Q: The target is the quaternary amine transport ATP-binding protein.

Target sequence: MIEFKDVSKSFKDKKVLDNVSFNIEEGEFICIIGGSGCGKTTALKMINKLILPTDGTIYVNGKDISKENEIELRRNIGYVIQQTGLFPHMTVRENIELIPKIKNKRNKEKEGKKEEAEKLLENVRNVLTMVGLDPDEYMDKYPVQMSGGQQQRVGVARAFASNPDIILMDEPFSALDPITRNQLQDELVALQDKLRKTIVFVTHDMGEAIKLADRICILNEGKIQQFDTPEQILKHPANDFVLNFVGKKRIWDSPELIKAEDIMIENPIVCISRLKAIKAQNIMREHRVDSLMVIDENRKFLGKVYASDASLEVNRTKRVLDIMDTNCVSVSPRDSIVDVLNKAKEFNMYTIPVVDNEKLVGLITKSTLVTALSKKYDESEVE

Starting minibinder: GEAERQERKRDLRKQIKFAKLVEIFLYTVKGMFIREGDARLAAEIDELGRMLERAIAKMERELAQ

Structure prediction before any mutation:
Amino acid sequence: MIEFKDVSKSFKDKKVLDNVSFNIEEGEFICIIGGSGCGKTTALKMINKLILPTDGTIYVNGKDISKENEIELRRNIGYVIQQTGLFPHMTVRENIELIPKIKNKRNKEKEGKKEEAEKLLENVRNVLTMVGLDPDEYMDKYPVQMSGGQQQRVGVARAFASNPDIILMDEPFSALDPITRNQLQDELVALQDKLRKTIVFVTHDMGEAIKLADRICILNEGKIQQFDTPEQILKHPANDFVLNFVGKKRIWDSPELIKAEDIMIENPIVCISRLKAIKAQNIMREHRVDSLMVIDENRKFLGKVYASDASLEVNRTKRVLDIMDTNCVSVSPRDSIVDVLNKAKEFNMYTIPVVDNEKLVGLITKSTLVTALSKKYDESEVE
Amino acid sequence: GEAERQERKRDLRKQIKFAKLVEIFLYTVKGMFIREGDARLAAEIDELGRMLERAIAKMERELAQ
């Protein structure tokens, strides 16, 4: 959808972007984040062809934008600026209709004036409703009659009004109070879930980026530090800069992102089902465990054998398959720590196999859970 | 405002609910570690439990405001 290929931008002597390459997929919500002067706004402006790269190439829909007609390029781009940018002498309706009216003229539509006006009005009503404003109440208001949050909702509506494929947002919520910002963020998430537009959203707020983005592009001094999902950035920061930028404990704001596969023992001690019970007893004694996960030759999870059963004299000559418990609760590697804790509580079971496609892939124990949970509440950790 | 206060209170309730789930877990497994003779792990749980109690108390005070 959008591609930067070896893109650099310099202003006089200062290189603001330094050989930056990345891809944005169709329908993807990307946040570009970083400190003041990191190049995030510059990157956004180059997509809209407001400024030209010094080196490298930007593609939109596979086309080099340096060779594209600016009118055709911007026809499919909605743009939301940091200050609402509503024309103060125009009503809400007039602000929203401006670009659609221009687009209709360029498309040489042959509709009558009454029919064109009715289509434009219906579109205004639709986009105002999308951003949570009653069209009948707001369409005839001027910006001065509205709060900052209401003005920003109109700015978003205007950006969607021509039904663009790409929407660019330059710190659109930075001037708003925390309540209004959170409300607009929630509504934008809901709107994106429905419409699946390609969105490039510039911000300096990591909490905003985590809340909104499918992926986050972290810039520092004109270079990409990491470009990954919020989950990957929180779990596996690429370097110390990213780690310090996001904060070590931020993932715990959403414990559901911590998955069984992130905390499990990957090579647990197991036995095969055909093993004799006395040998399984010896394994459990040697490793000081009360139970053992049982697999077949293909690592298919079969069940659990208890030391108490394996040690019985009546079972000395039996095999594990004859004495194992086949009615074991397991978790998926994709289940969260919340799911694991709930299952442990529900089934009173604190040695839990992690099973994927019938195969044993890991083990969660009392101690693995204590270790993982201590990272949230350890007061000695620097944030 | 009122909307900000309600959103913060909702977040606090979610965090308290998770913390209490952790508390139940720690209480249960501490008994298991003691019976198994794992004094080191039981002590680790005690320390984590104290940190958890402080976190819950802080969140409950904020929720009451």

A: All structures and binding outcomes here are computed predictions, not measurements.

Q: The first trial is F33Y, in the binder's first helix, where F33 rests against target K366. Is the variant predicted to bind more tightly or more loosely than the start?

A: Far more loosely, and no reliable bound structure emerges. Tyrosine adds only a hydroxyl, so the site may lack room or a partner for that polar group. The start remains the reference, meaning the best design so far.

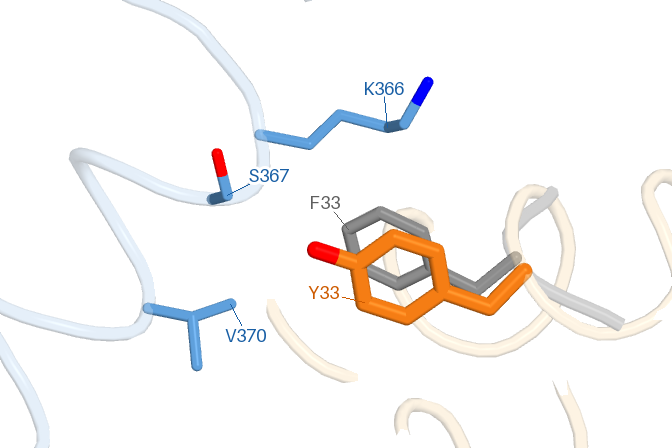
F33Y overlaid on the earlier pose, with the old side chain gray, the new one orange, and target K366, S367 and V370 blue. Dashes in these pictures mark polar contacts in a single prediction; the text follows the consensus of the predictions, so the two can differ.

Q: Binder T28 lies against target Y350. Is the predicted effect of T28M on affinity positive, negative or null?

A: Strongly negative, so T28 stays. The variant cannot be placed with confidence. Methionine may be too long for a spot that suits compact threonine.

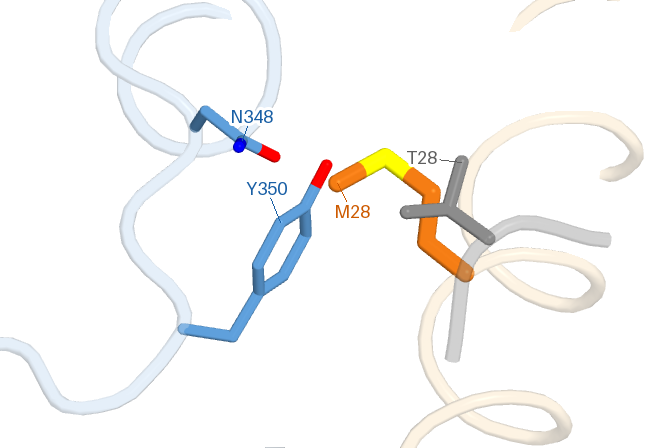
T28M overlaid on the earlier pose, with target N348 and Y350.

Q: A39P/M59L changes two second-helix residues, neither in steady contact with the target. Is predicted binding better, worse or the same?

A: Far worse, with no dependable pose, and both substitutions are dropped. Lost contacts don't explain it. Proline could disturb the helix, but neither change is tested alone.

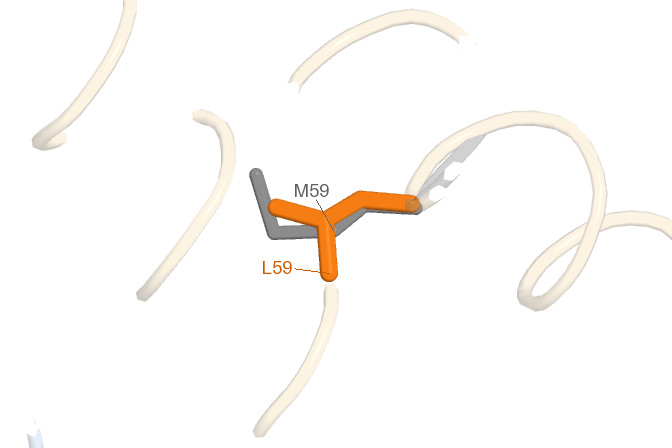
M59L overlaid on the earlier pose, with no target residue close enough to draw.

Q: In the first helix, I24 touches target K345. Would I24H be expected to make binding worse or better?

A: Better, and this becomes the reference. H24 still meets K345, and its polar ring may suit that charged neighbor better than a hydrocarbon does. Elsewhere, binder K14 gains a salt bridge to target E256, while binder R54 loses one to target E379.

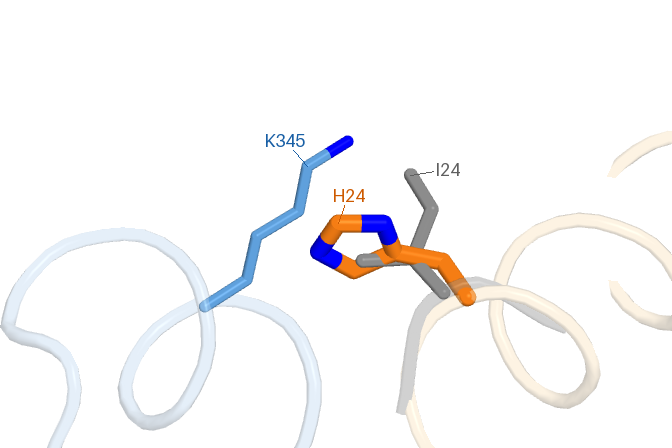
I24H beside target K345.

Q: F18, in the binder's first helix, sits against target W252, P255, I337, V338, L341 and K376. Is the F18K variant predicted to be a tighter or looser binder than the reference?

A: Far looser, so F18 stays. No trustworthy bound structure is found. Lysine probably cannot replace the ring's broad packing, and would bring a charge into a mostly hydrophobic patch.

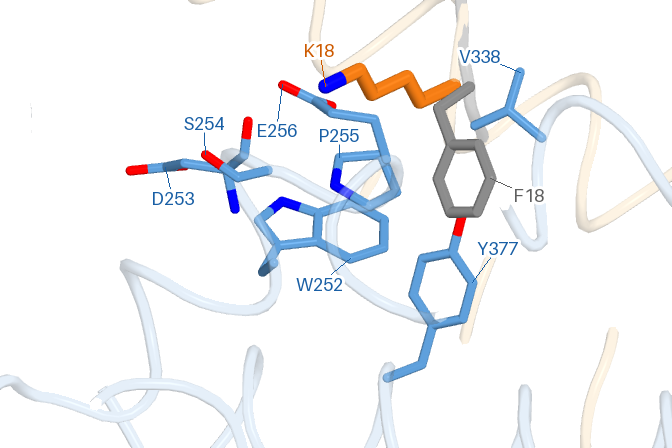
F18K overlaid on the earlier pose, with target W252, D253, S254, P255, E256, V338 and Y377.

Q: M59R replaces the second-helix methionine that has no steady target contact. Is its modelled effect on affinity positive, negative or null?

A: Positive, so R59 is carried forward with H24. It only grazes target V382, which hardly explains the gain. Arginine may suit the acidic stretch around that residue.

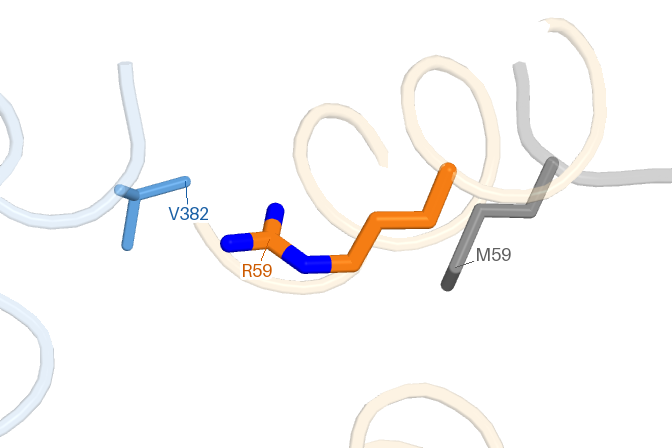
M59R beside target V382.

Q: L41, in the binder's second helix, just brushes target S367. Is computed binding with L41M better, worse or the same?

A: Better, and M41 joins the reference. It settles against target V370, perhaps because its flexible, unbranched chain reaches farther. Binder L21 also gains contact with target N342, and binder E44 now touches and hydrogen-bonds to target S374.

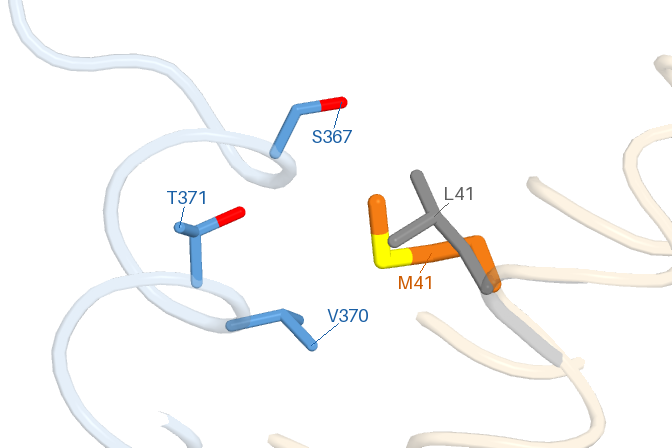
L41M with target S367, V370 and T371, the old binder overlaid on the new pose.

Q: First-helix R10 has no consistent partner on the target. Would R10A be expected to weaken or improve binding?

A: Neither; it ranks about the same, so R10 stays. Alanine finds no partner either, suggesting that this side chain contributes little to the interface.

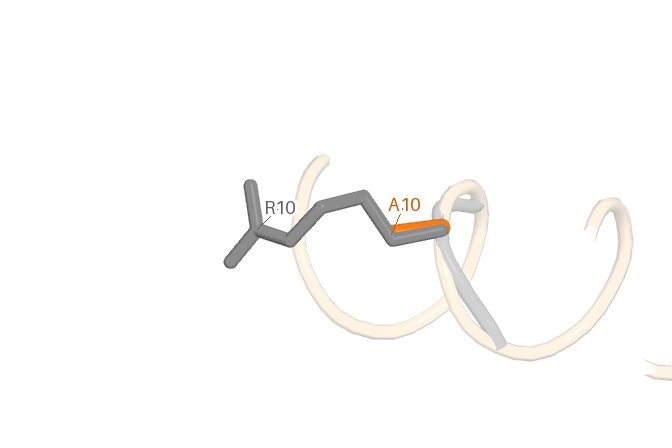
R10A, the old binder overlaid on the new pose, with no target residue close enough to draw.

Q: In the reference, first-helix V22 nestles against target W252 and L373. Is V22L a tighter or looser binder in the predictions?

A: Far looser, so V22 stays. Leucine keeps L373 but loses W252. Binder F25 also loses target K366, although binder L48 gains target S374. The larger side chain probably fits poorly here and shifts the surrounding packing.

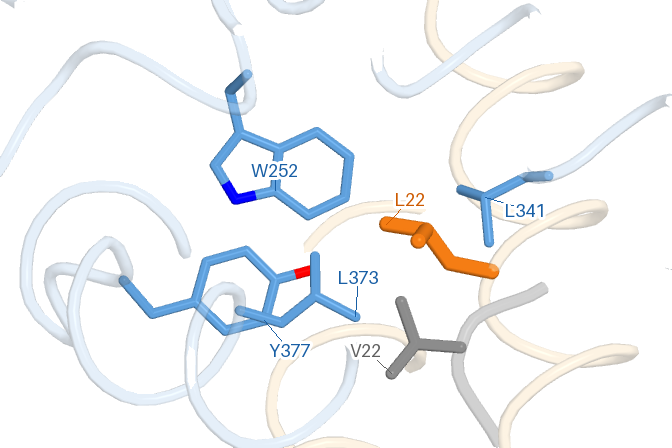
V22L among target W252, L341, L373 and Y377.

Q: By now, first-helix K14 only skims target D253 and E256. Is the predicted effect of K14R positive, negative or null?

A: Essentially null, and the reference stands. Arginine skims the same pair, while binder E44 loses its packing against target S374. Keeping the charge at such a marginal contact plausibly changes little.

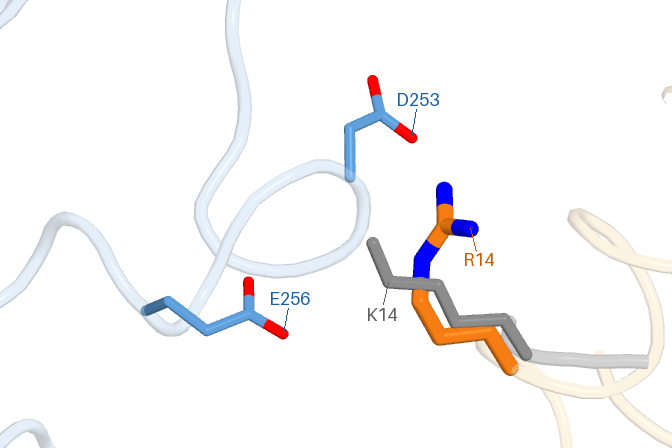
K14R near target D253 and E256.

Q: Second-helix E44 touches and hydrogen-bonds to target S374. Is modelled binding with E44L better, worse or the same?

A: About the same, and E44 stays. Leucine gives up the hydrogen bond but lies against target V370 and S374, so added nonpolar contact may offset the loss.

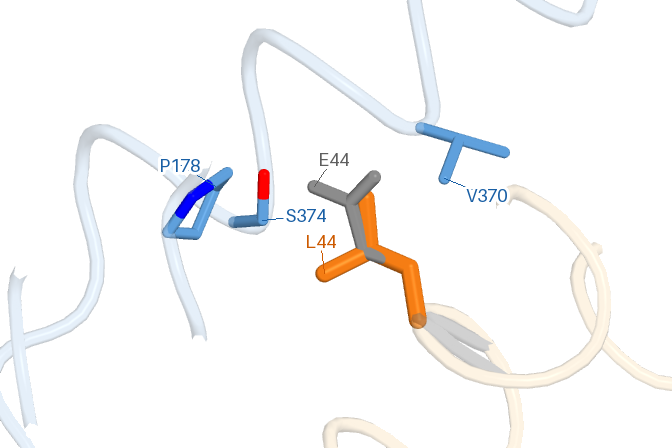
E44L with target P178, V370 and S374, the old binder overlaid on the new pose.

Q: I45A/L52F alters the second helix, where I45 contacts target V370 and L52 contacts target W252. Would the pair be expected to make binding worse or better?

A: Better, and both enter the reference. A45 scarcely reaches V370, while F52 meets both W252 and target Y377. Binder F18 shifts from target I251 and W252 to Y377. Target S374 gains contact with binder L48 but loses its hydrogen bond to binder E44, and binder D11 comes near the like-charged target D253. Packing among aromatic rings may drive the gain, but neither substitution can be credited alone.

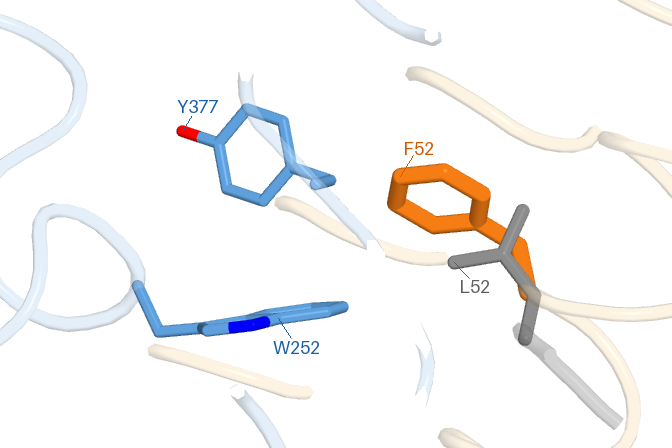
L52F beside target W252 and Y377.

Q: E4, early in the binder's first helix, lightly touches target P178. Is E4I predicted to bind more tightly or more loosely?

A: Neither, so E4 stays. Isoleucine makes no steady contact, which probably leaves its hydrophobic surface unused. Binder D11 is no longer close to target D253, with no evident benefit.

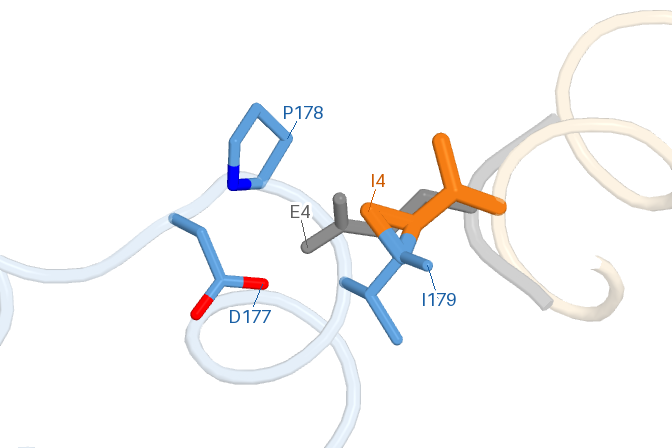
E4I with target D177, P178 and I179, the old binder overlaid on the new pose.

Q: In the current reference, second-helix R54 again forms a salt bridge with target E379. Is the computed effect of R54G positive, negative or null?

A: About null, and the reference is unchanged. Glycine has no steady target contact, and binder D11 again parts from target D253. The bridge may be worth little, as is common for charge pairs exposed to water.

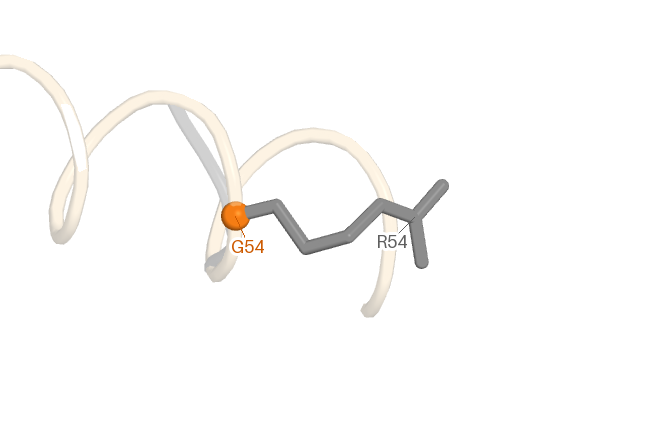
R54G, the old binder overlaid on the new pose, with no target residue close enough to draw.

Q: Binder R10 now grazes target N182, and second-helix K58 forms a salt bridge with target E383. Is predicted binding with R10F/K58L better, worse or the same?

A: About the same, so neither is kept. F10 has no steady partner, and L58 trades the bridge for a faint touch on target V382. Binder R59 gains a hydrogen bond to the V382 backbone, and binder D11 moves away from target D253. Small gains and losses may cancel.

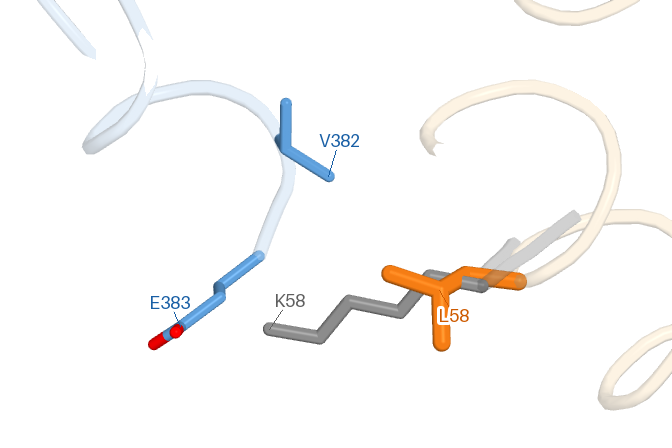
K58L near target V382 and E383.

Q: Which design ranks best overall?

A: The I24H/L41M/I45A/L52F/M59R variant, predicted to bind far better than the start, with a confidently modelled interface.

Its sequence: GEAERQERKRDLRKQIKFAKLVEHFLYTVKGMFIREGDARMAAEADELGRMFERAIAKRERELAQ

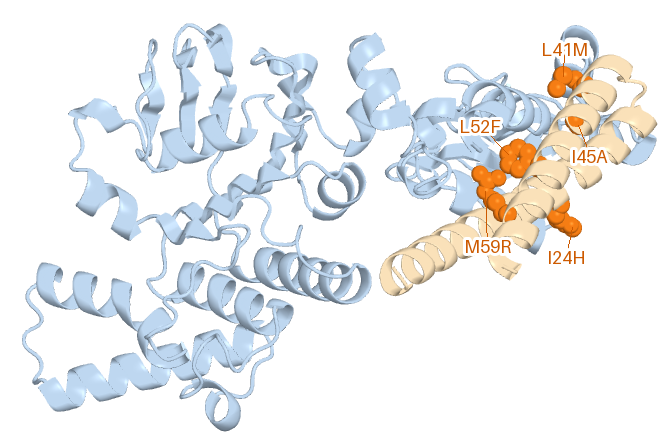
The whole final complex, with the target pale blue, the binder pale orange, and side chains that differ from the start as orange spheres.

Q: What does this target want from a binder?

A: The predictions favor a closely fitted, largely hydrophobic face. On the binder's first helix, F25 lies at the center, against target L341, Y350, K366, L369, V370 and L373. Around it, they favor aromatic F18 and F33, compact V22 and T28, and histidine over isoleucine at 24. Binder V29 and M32 cover target Y350 and K366, and binder E36 pairs with that lysine, though these three are untested.

On the second helix, they favor methionine at 41 against target V370, arginine at 59, and alanine at 45 together with phenylalanine at 52, whose ring meets target W252 and Y377. Binder positions 4, 10, 14, 44, 54 and 58 tolerate the substitutions tried, even when a salt bridge is lost.

The predictions argue against lysine at binder position 18, longer side chains at 22 and 28, a ring hydroxyl at 33, and the A39P/M59L pair.